The target is a bacterial type II toxin-antitoxin system RelE/ParE family toxin.

Target sequence: MVQYNMDKENYLIYEGVFFRIEWFYDKAGYSQAFEYFRKASPSQKRKFLMLIKKIGDFGKIFDKTKFRYEGDEIYAFKPQPDRYLCFFKKGQKIIVTNGFCKRTNKLPLAEKTIALENKKIYEHLYEE

Starting minibinder sequence: SAYERAKKLMKMEEAVLKAEDEVEKEIKKGKHKKELKKVLKALNEITTILGNMLPEELPEAYQ

Computed backbone of the complex, before any changes:
Amino acid sequence: MVQYNMDKENYLIYEGVFFRIEWFYDKAGYSQAFEYFRKASPSQKRKFLMLIKKIGDFGKIFDKTKFRYEGDEIYAFKPQPDRYLCFFKKGQKIIVTNGFCKRTNKLPLAEKTIALENKKIYEHLYEE
Amino acid sequence: SAYERAKKLMKMEEAVLKAEDEVEKEIKKGKHKKELKKVLKALNEITTILGNMLPEELPEAYQ
């Protein structure tokens, strides 16, 4: 794979039939989720992108071992053992806020807090 | 609207998720463990139902 750097659009992951999925970038141009993804093994990258494509093209994933609501309008992609947090945005968008390796069965509060903070930043920056 | 229905389903699922957490804490204490495991199973069934309803609303809700 050519380095997954999204040469055309820095924040585009996948443009599906139902949803456009993007990396969150902060004001400094940094995406923790993209940097985590970039360092993932090819197998983990494939697992994540398969879930991205599924929700982008079909609008939903019913298997909560793969995609799950975590409260506070935050969802998780679960390409085990990795997790990527995200939120839905009007305009048929999903924004991926942070990625991490799951160490317990529960979502760490720190990671959910990061997702919520990034969601607030996103909403402020883009006025949508 | 689909957005308003989604928001209501989110609130319902959040309430059940919190109940699951409390039941799990009580199970670790050991008292009533068998009955509390039945309660947890019932709550998990509810979150599964709600979790399947919520994705149905998301494509339209975020148009």

All structures and binding outcomes here are computed predictions, untested by experiment.

The first mutant carried E13I, in the binder's first helix, and predicted binding went down. The glutamate had rested against the target's Y69. With isoleucine, the binder could not be placed reliably, so there were no new contacts to explain the drop. The starting sequence remained the working design.

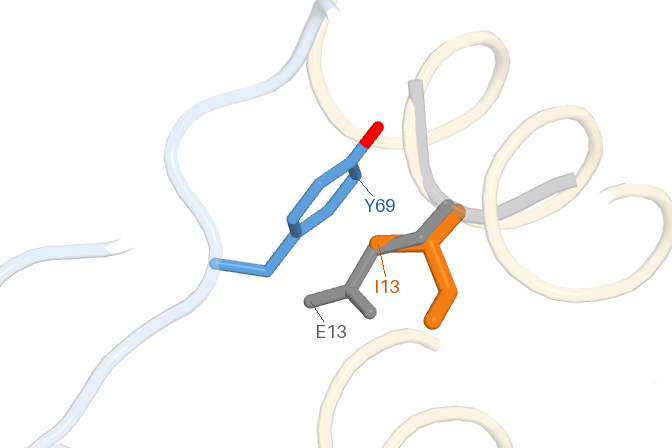
E13I overlaid on the earlier pose beside target Y69, with the old side chain in gray, the new one in orange and target residues in blue. Dashes in these pictures mark polar contacts in a single prediction; the text counts only contacts that most of the models share.

With E13Y and P59M together, predicted affinity fell. Binder P59, in the second helix, had nestled against the target's loop residues F18, F19 and G59, while E13 met target Y69. The new arrangement was uncertain, and neither edit could be blamed alone.

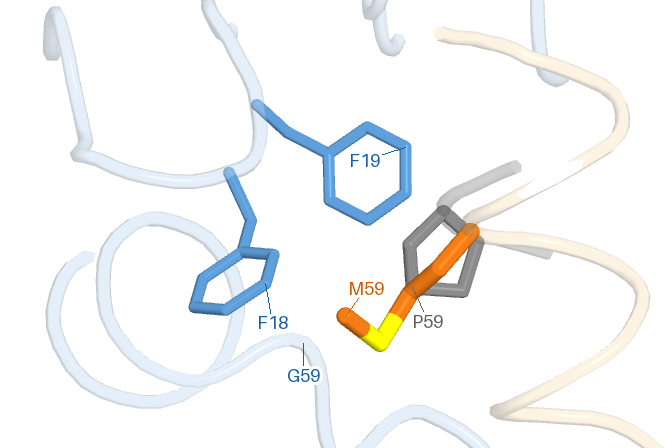
P59M near target F18, F19 and G59.

The E56L mutant was predicted to associate less readily than the working design. This second-helix glutamate had lain against target F62. Leucine might seem a natural partner for an aromatic ring, but no dependable model of that pairing emerged.

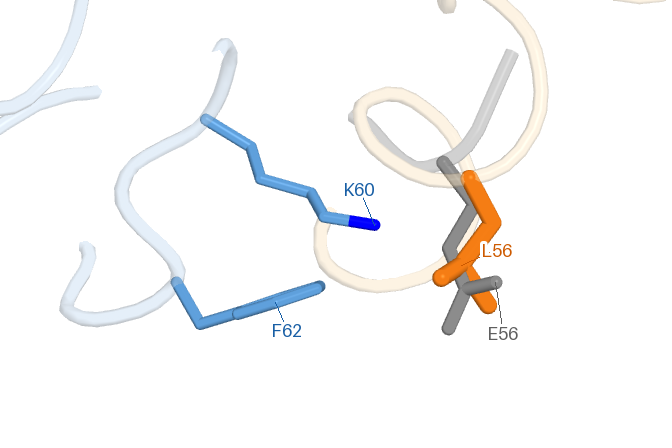
E56L overlaid on the earlier pose, with target K60 and F62.

Built into the second helix, G51Q tightened predicted binding. Glycine had made no lasting contact, whereas glutamine reached the target's K64 and R68 and hydrogen-bonded to the backbone of its strand residues F67 and Y69. The amide probably helped by pairing with backbone groups that glycine could not reach. The edit was kept.

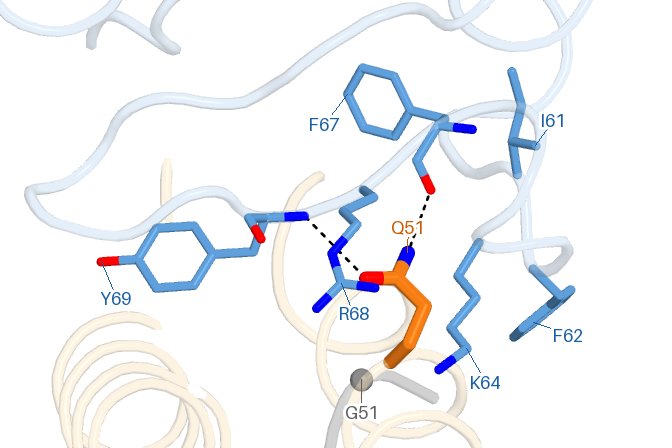
G51Q with target K64, F67, R68 and Y69.

The modelled interaction also benefited from T47E, a helical turn away. Threonine had hydrogen-bonded to target K64; glutamate leaned on that lysine and formed a salt bridge with target R68. Binder E20 gained a bridge to R68 too, and binder L17 met target E70. A longer, acidic side chain seemed to suit this basic patch, and it joined the working design.

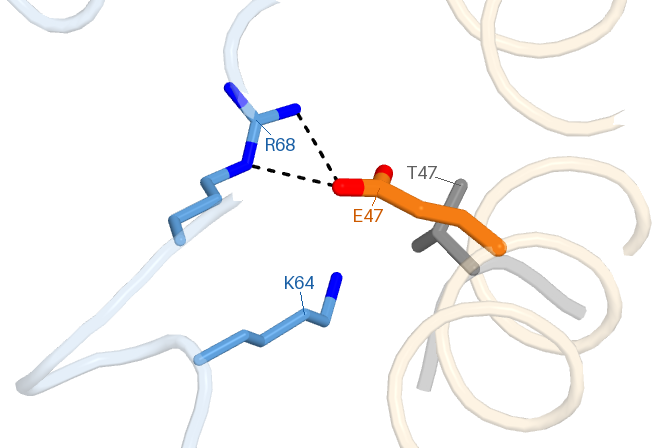
T47E beside target K64 and R68.

For Y62F, at the end of the second helix, the direction of predicted binding was downward. Both rings sat against target F88, K89 and K90, and the backbone hydrogen bonds to target G91 and Q92 persisted. The contacts did not explain why removing the hydroxyl mattered.

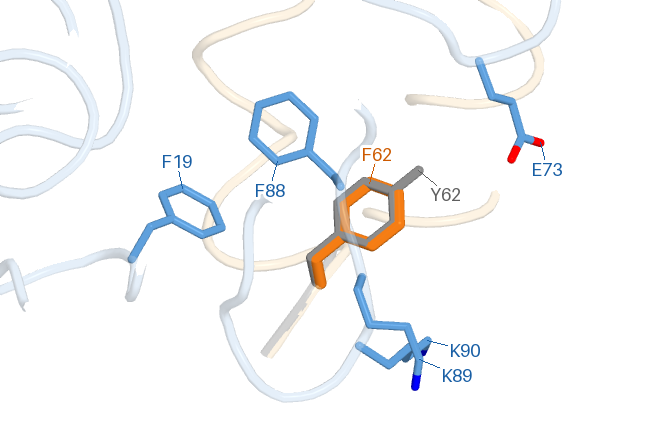
Y62F with target F88, K89 and K90.

With Y3R, early in the first helix, predicted affinity fell sharply. Tyrosine had only grazed target K90, and arginine found no stable partner. The salt bridge from binder K7 to target E73 also vanished. Extra positive charge near these lysines may have unsettled the region, though so light a contact gave little warning of so large a loss.

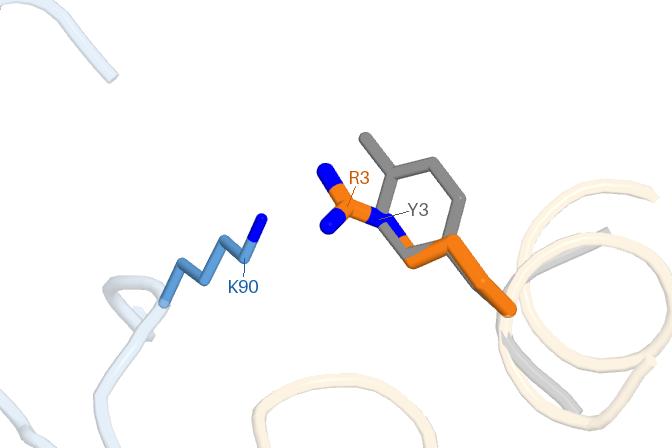
Y3R near target K90.

The L54F mutant was expected to associate far less readily than the working design. From the second helix, leucine had fitted against the target's strand tyrosines Y69 and Y75. Phenylalanine merely brushed Y75, and binder L58 lost its own contact with that ring. The bulkier side chain probably did not fit the space.

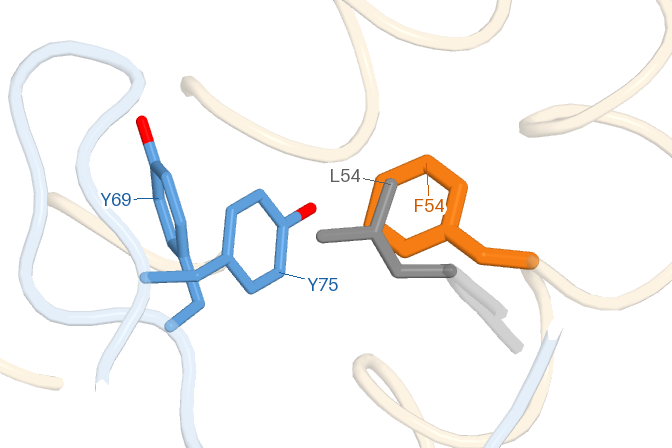
L54F with target Y69 and Y75.

Placed in the first helix, M10K greatly loosened predicted binding. Methionine had touched the same target tyrosines, Y69 and Y75. The mutant gave no trustworthy bound structure, but putting a charge into this nonpolar contact was a plausible cause.

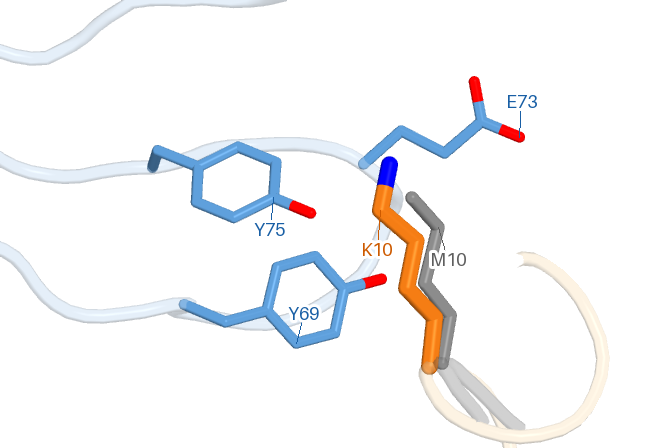
M10K overlaid on the earlier pose, with target Y69, E73 and Y75.

The computed interaction suffered badly with M10R as well, and the binder's placement was again unresolved. Neither positive side chain could stand in for methionine against the tyrosines, even with the target's acidic E73 nearby, suggesting a preference for an uncharged residue. M10 stayed.

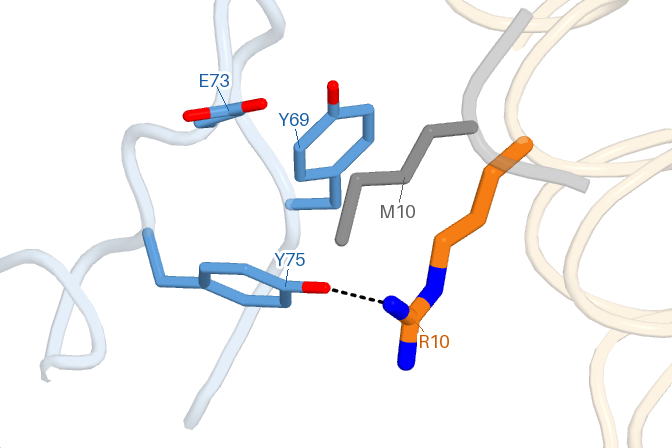
M10R near target Y69, E73 and Y75.

P55Q, in the second helix, sent predicted binding steeply upward. Proline had touched target K60 and F62. Glutamine kept the K60 contact, reached target F67 and hydrogen-bonded to the backbone of target I61, although binder M10 slipped off target Y75. The new bond likely helped, and removing a proline may also have relieved strain in the helix. This mutant became the working design.

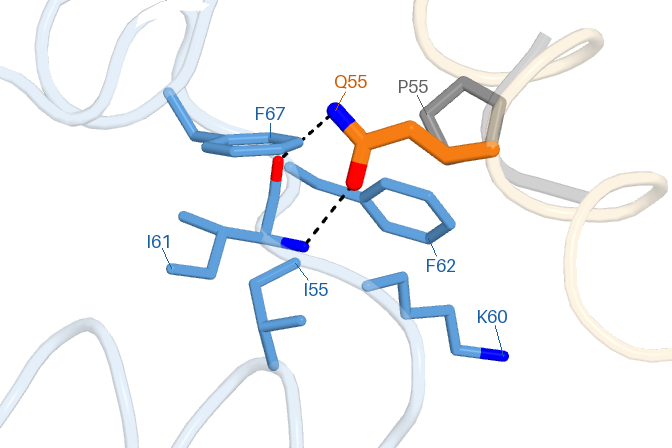
P55Q with target K60, I61, F62 and F67.

With T48E, predicted affinity stayed about where it was. This second-helix threonine had by now been only skimming target K64. Glutamate settled against the lysine and hydrogen-bonded to its backbone, while binder E47 gained a salt bridge to it. The added contacts brought no clear advantage, and the edit was left out.

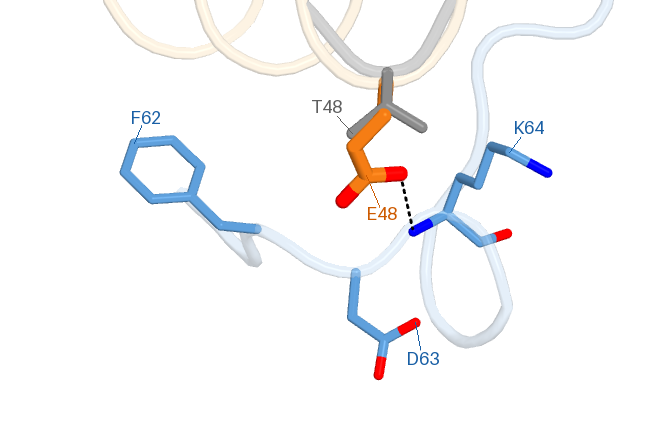
T48E beside target F62, D63 and K64.

The L58I mutant was predicted to associate about as readily as the working design. Leucine, in the second helix, had touched target Y75 and F88; isoleucine kept F88 but traded Y75 for target F19. Binder Q55 gained target F62, while binder P59 and Q63 lost target F19 and Q92, respectively. The exchanges apparently balanced out, and leucine was retained.

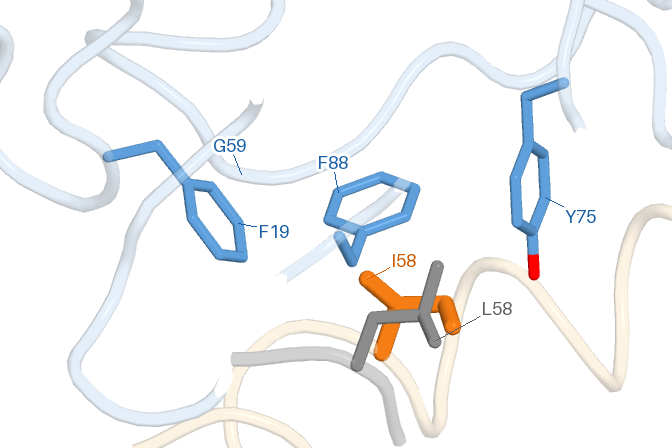
L58I among target F19, Y75 and F88.

Introduced at the binder's tail, Q63D roughly preserved predicted binding. Glutamine had rested on target Q92 and shared a backbone hydrogen bond with target G91, whereas aspartate made only glancing contact with that loop. These terminal contacts seemed to contribute little. The edit was not adopted.

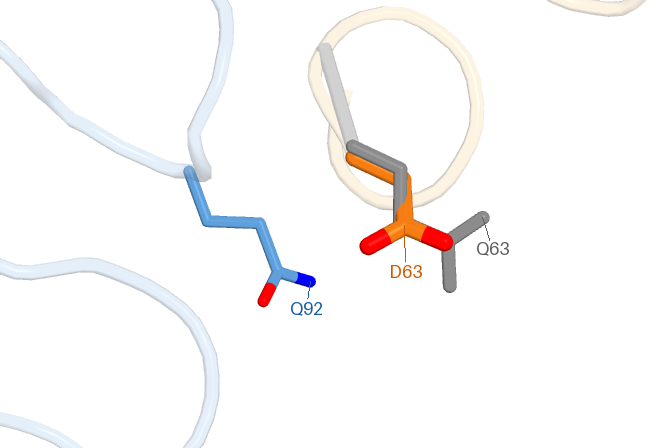
Q63D near target Q92.

The modelled interaction suffered when E14Y and N52V were combined, one in each helix. Glutamate had hydrogen-bonded to target Y69 and the backbone of target D72, but tyrosine kept only a contact with target G71. Valine touched target F62, as asparagine had. Amid other shifts, binder Q51 lost its backbone bond to target Y69 and gained one to target I61. Losing the bonds around Y69 may have been costly, but neither edit was tested alone.

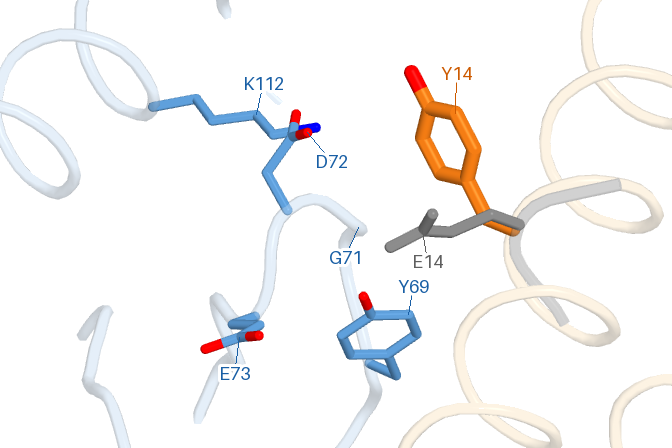
E14Y with target Y69, G71 and D72.

K7Q and E13I together, both in the first helix, moved predicted binding upward. Glutamine replaced the lysine's salt bridge to target E73 with a hydrogen bond, and isoleucine took over the contact with target Y69. Binder Q51 now also pressed against Y69, and the hydrogen bond to the backbone of target F67 passed from Q51 to binder Q55, which left target K60.

Both edits were carried forward. Since E13I alone had set the starting design back, the gain could have come from K7Q, from the pairing, or from isoleucine behaving differently after the intervening edits.

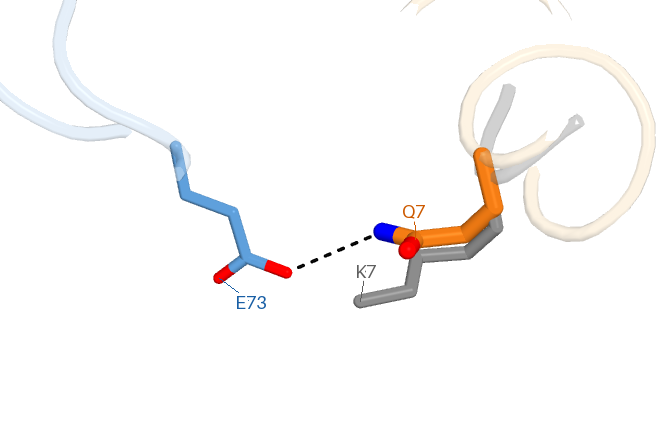
K7Q beside target E73.

With Y62R, predicted affinity dropped. Arginine lay against target F19 and F88 but gave up the tyrosine's contact with target K89 and its backbone bonds to target G91 and Q92. Hydrogen bonds from binder Q7 to target E73 and binder Q55 to target F67 also disappeared, and new contacts elsewhere apparently did not compensate. Tyrosine stayed.

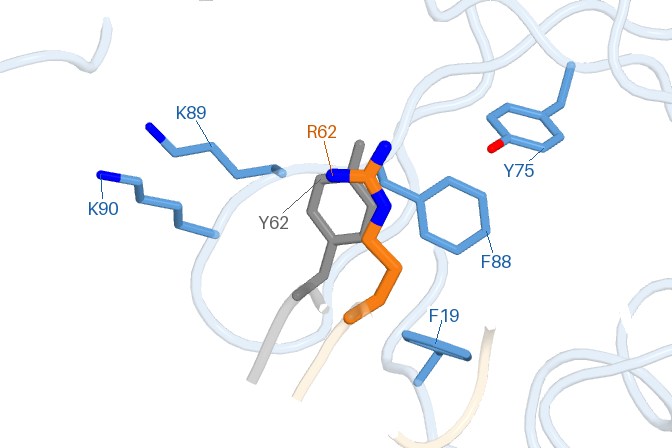
Y62R with target F19, F88, K89 and K90.

The L17Q mutant was expected to associate about as readily as the working design. In the first helix, leucine had leaned on target E70; glutamine instead met target R68 and hydrogen-bonded to the backbone of target Y69. It looked like an even trade, and the edit was set aside.

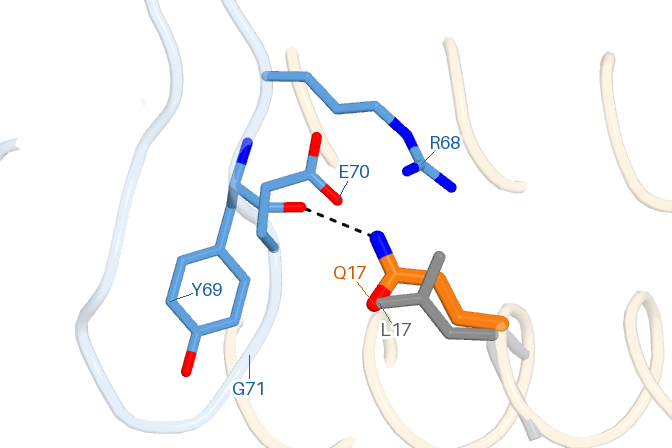
L17Q near target R68, Y69 and E70.

The best design overall combined K7Q, E13I, T47E, G51Q and P55Q. Its interface was modelled with confidence, and its predicted binding was far better than that of the starting design.

Final sequence: SAYERAQKLMKMIEAVLKAEDEVEKEIKKGKHKKELKKVLKALNEIETILQNMLQEELPEAYQ

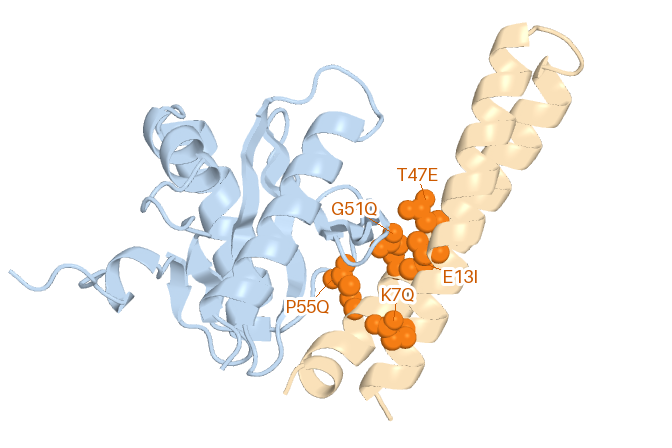
The whole final complex, with the target in pale blue, the binder in pale orange and the side chains that differ from the start as orange spheres.

For this target, the predictions favored a binder that hydrogen-bonds to the backbone around target I61, F67 and Y69. Glutamines at binder positions 51 and 55 did that job, with the larger gain at 55. Acidic side chains complemented the target's basic ones: binder E47 and E20 paired with target R68, and binder D21 and E24, never varied, with target K106. Extra hydrogen bonds from binder positions 17 and 48 offered no clear benefit.

Against the target's aromatic Y69, Y75 and F88, the predictions favored nonpolar side chains of moderate size: methionine at binder position 10, leucine at 54, and leucine or isoleucine at 58. Tyrosine was preferred to the alternatives tried at binder positions 3 and 62, and glutamate to leucine at 56. Binder Q7 and I13 were supported only as a pair, and the case for keeping binder E14, N52 and P59 also rested on paired edits. The changes most worth avoiding, by these predictions, were a positive charge at binder position 10, arginine at 3 and a bulky ring at 54.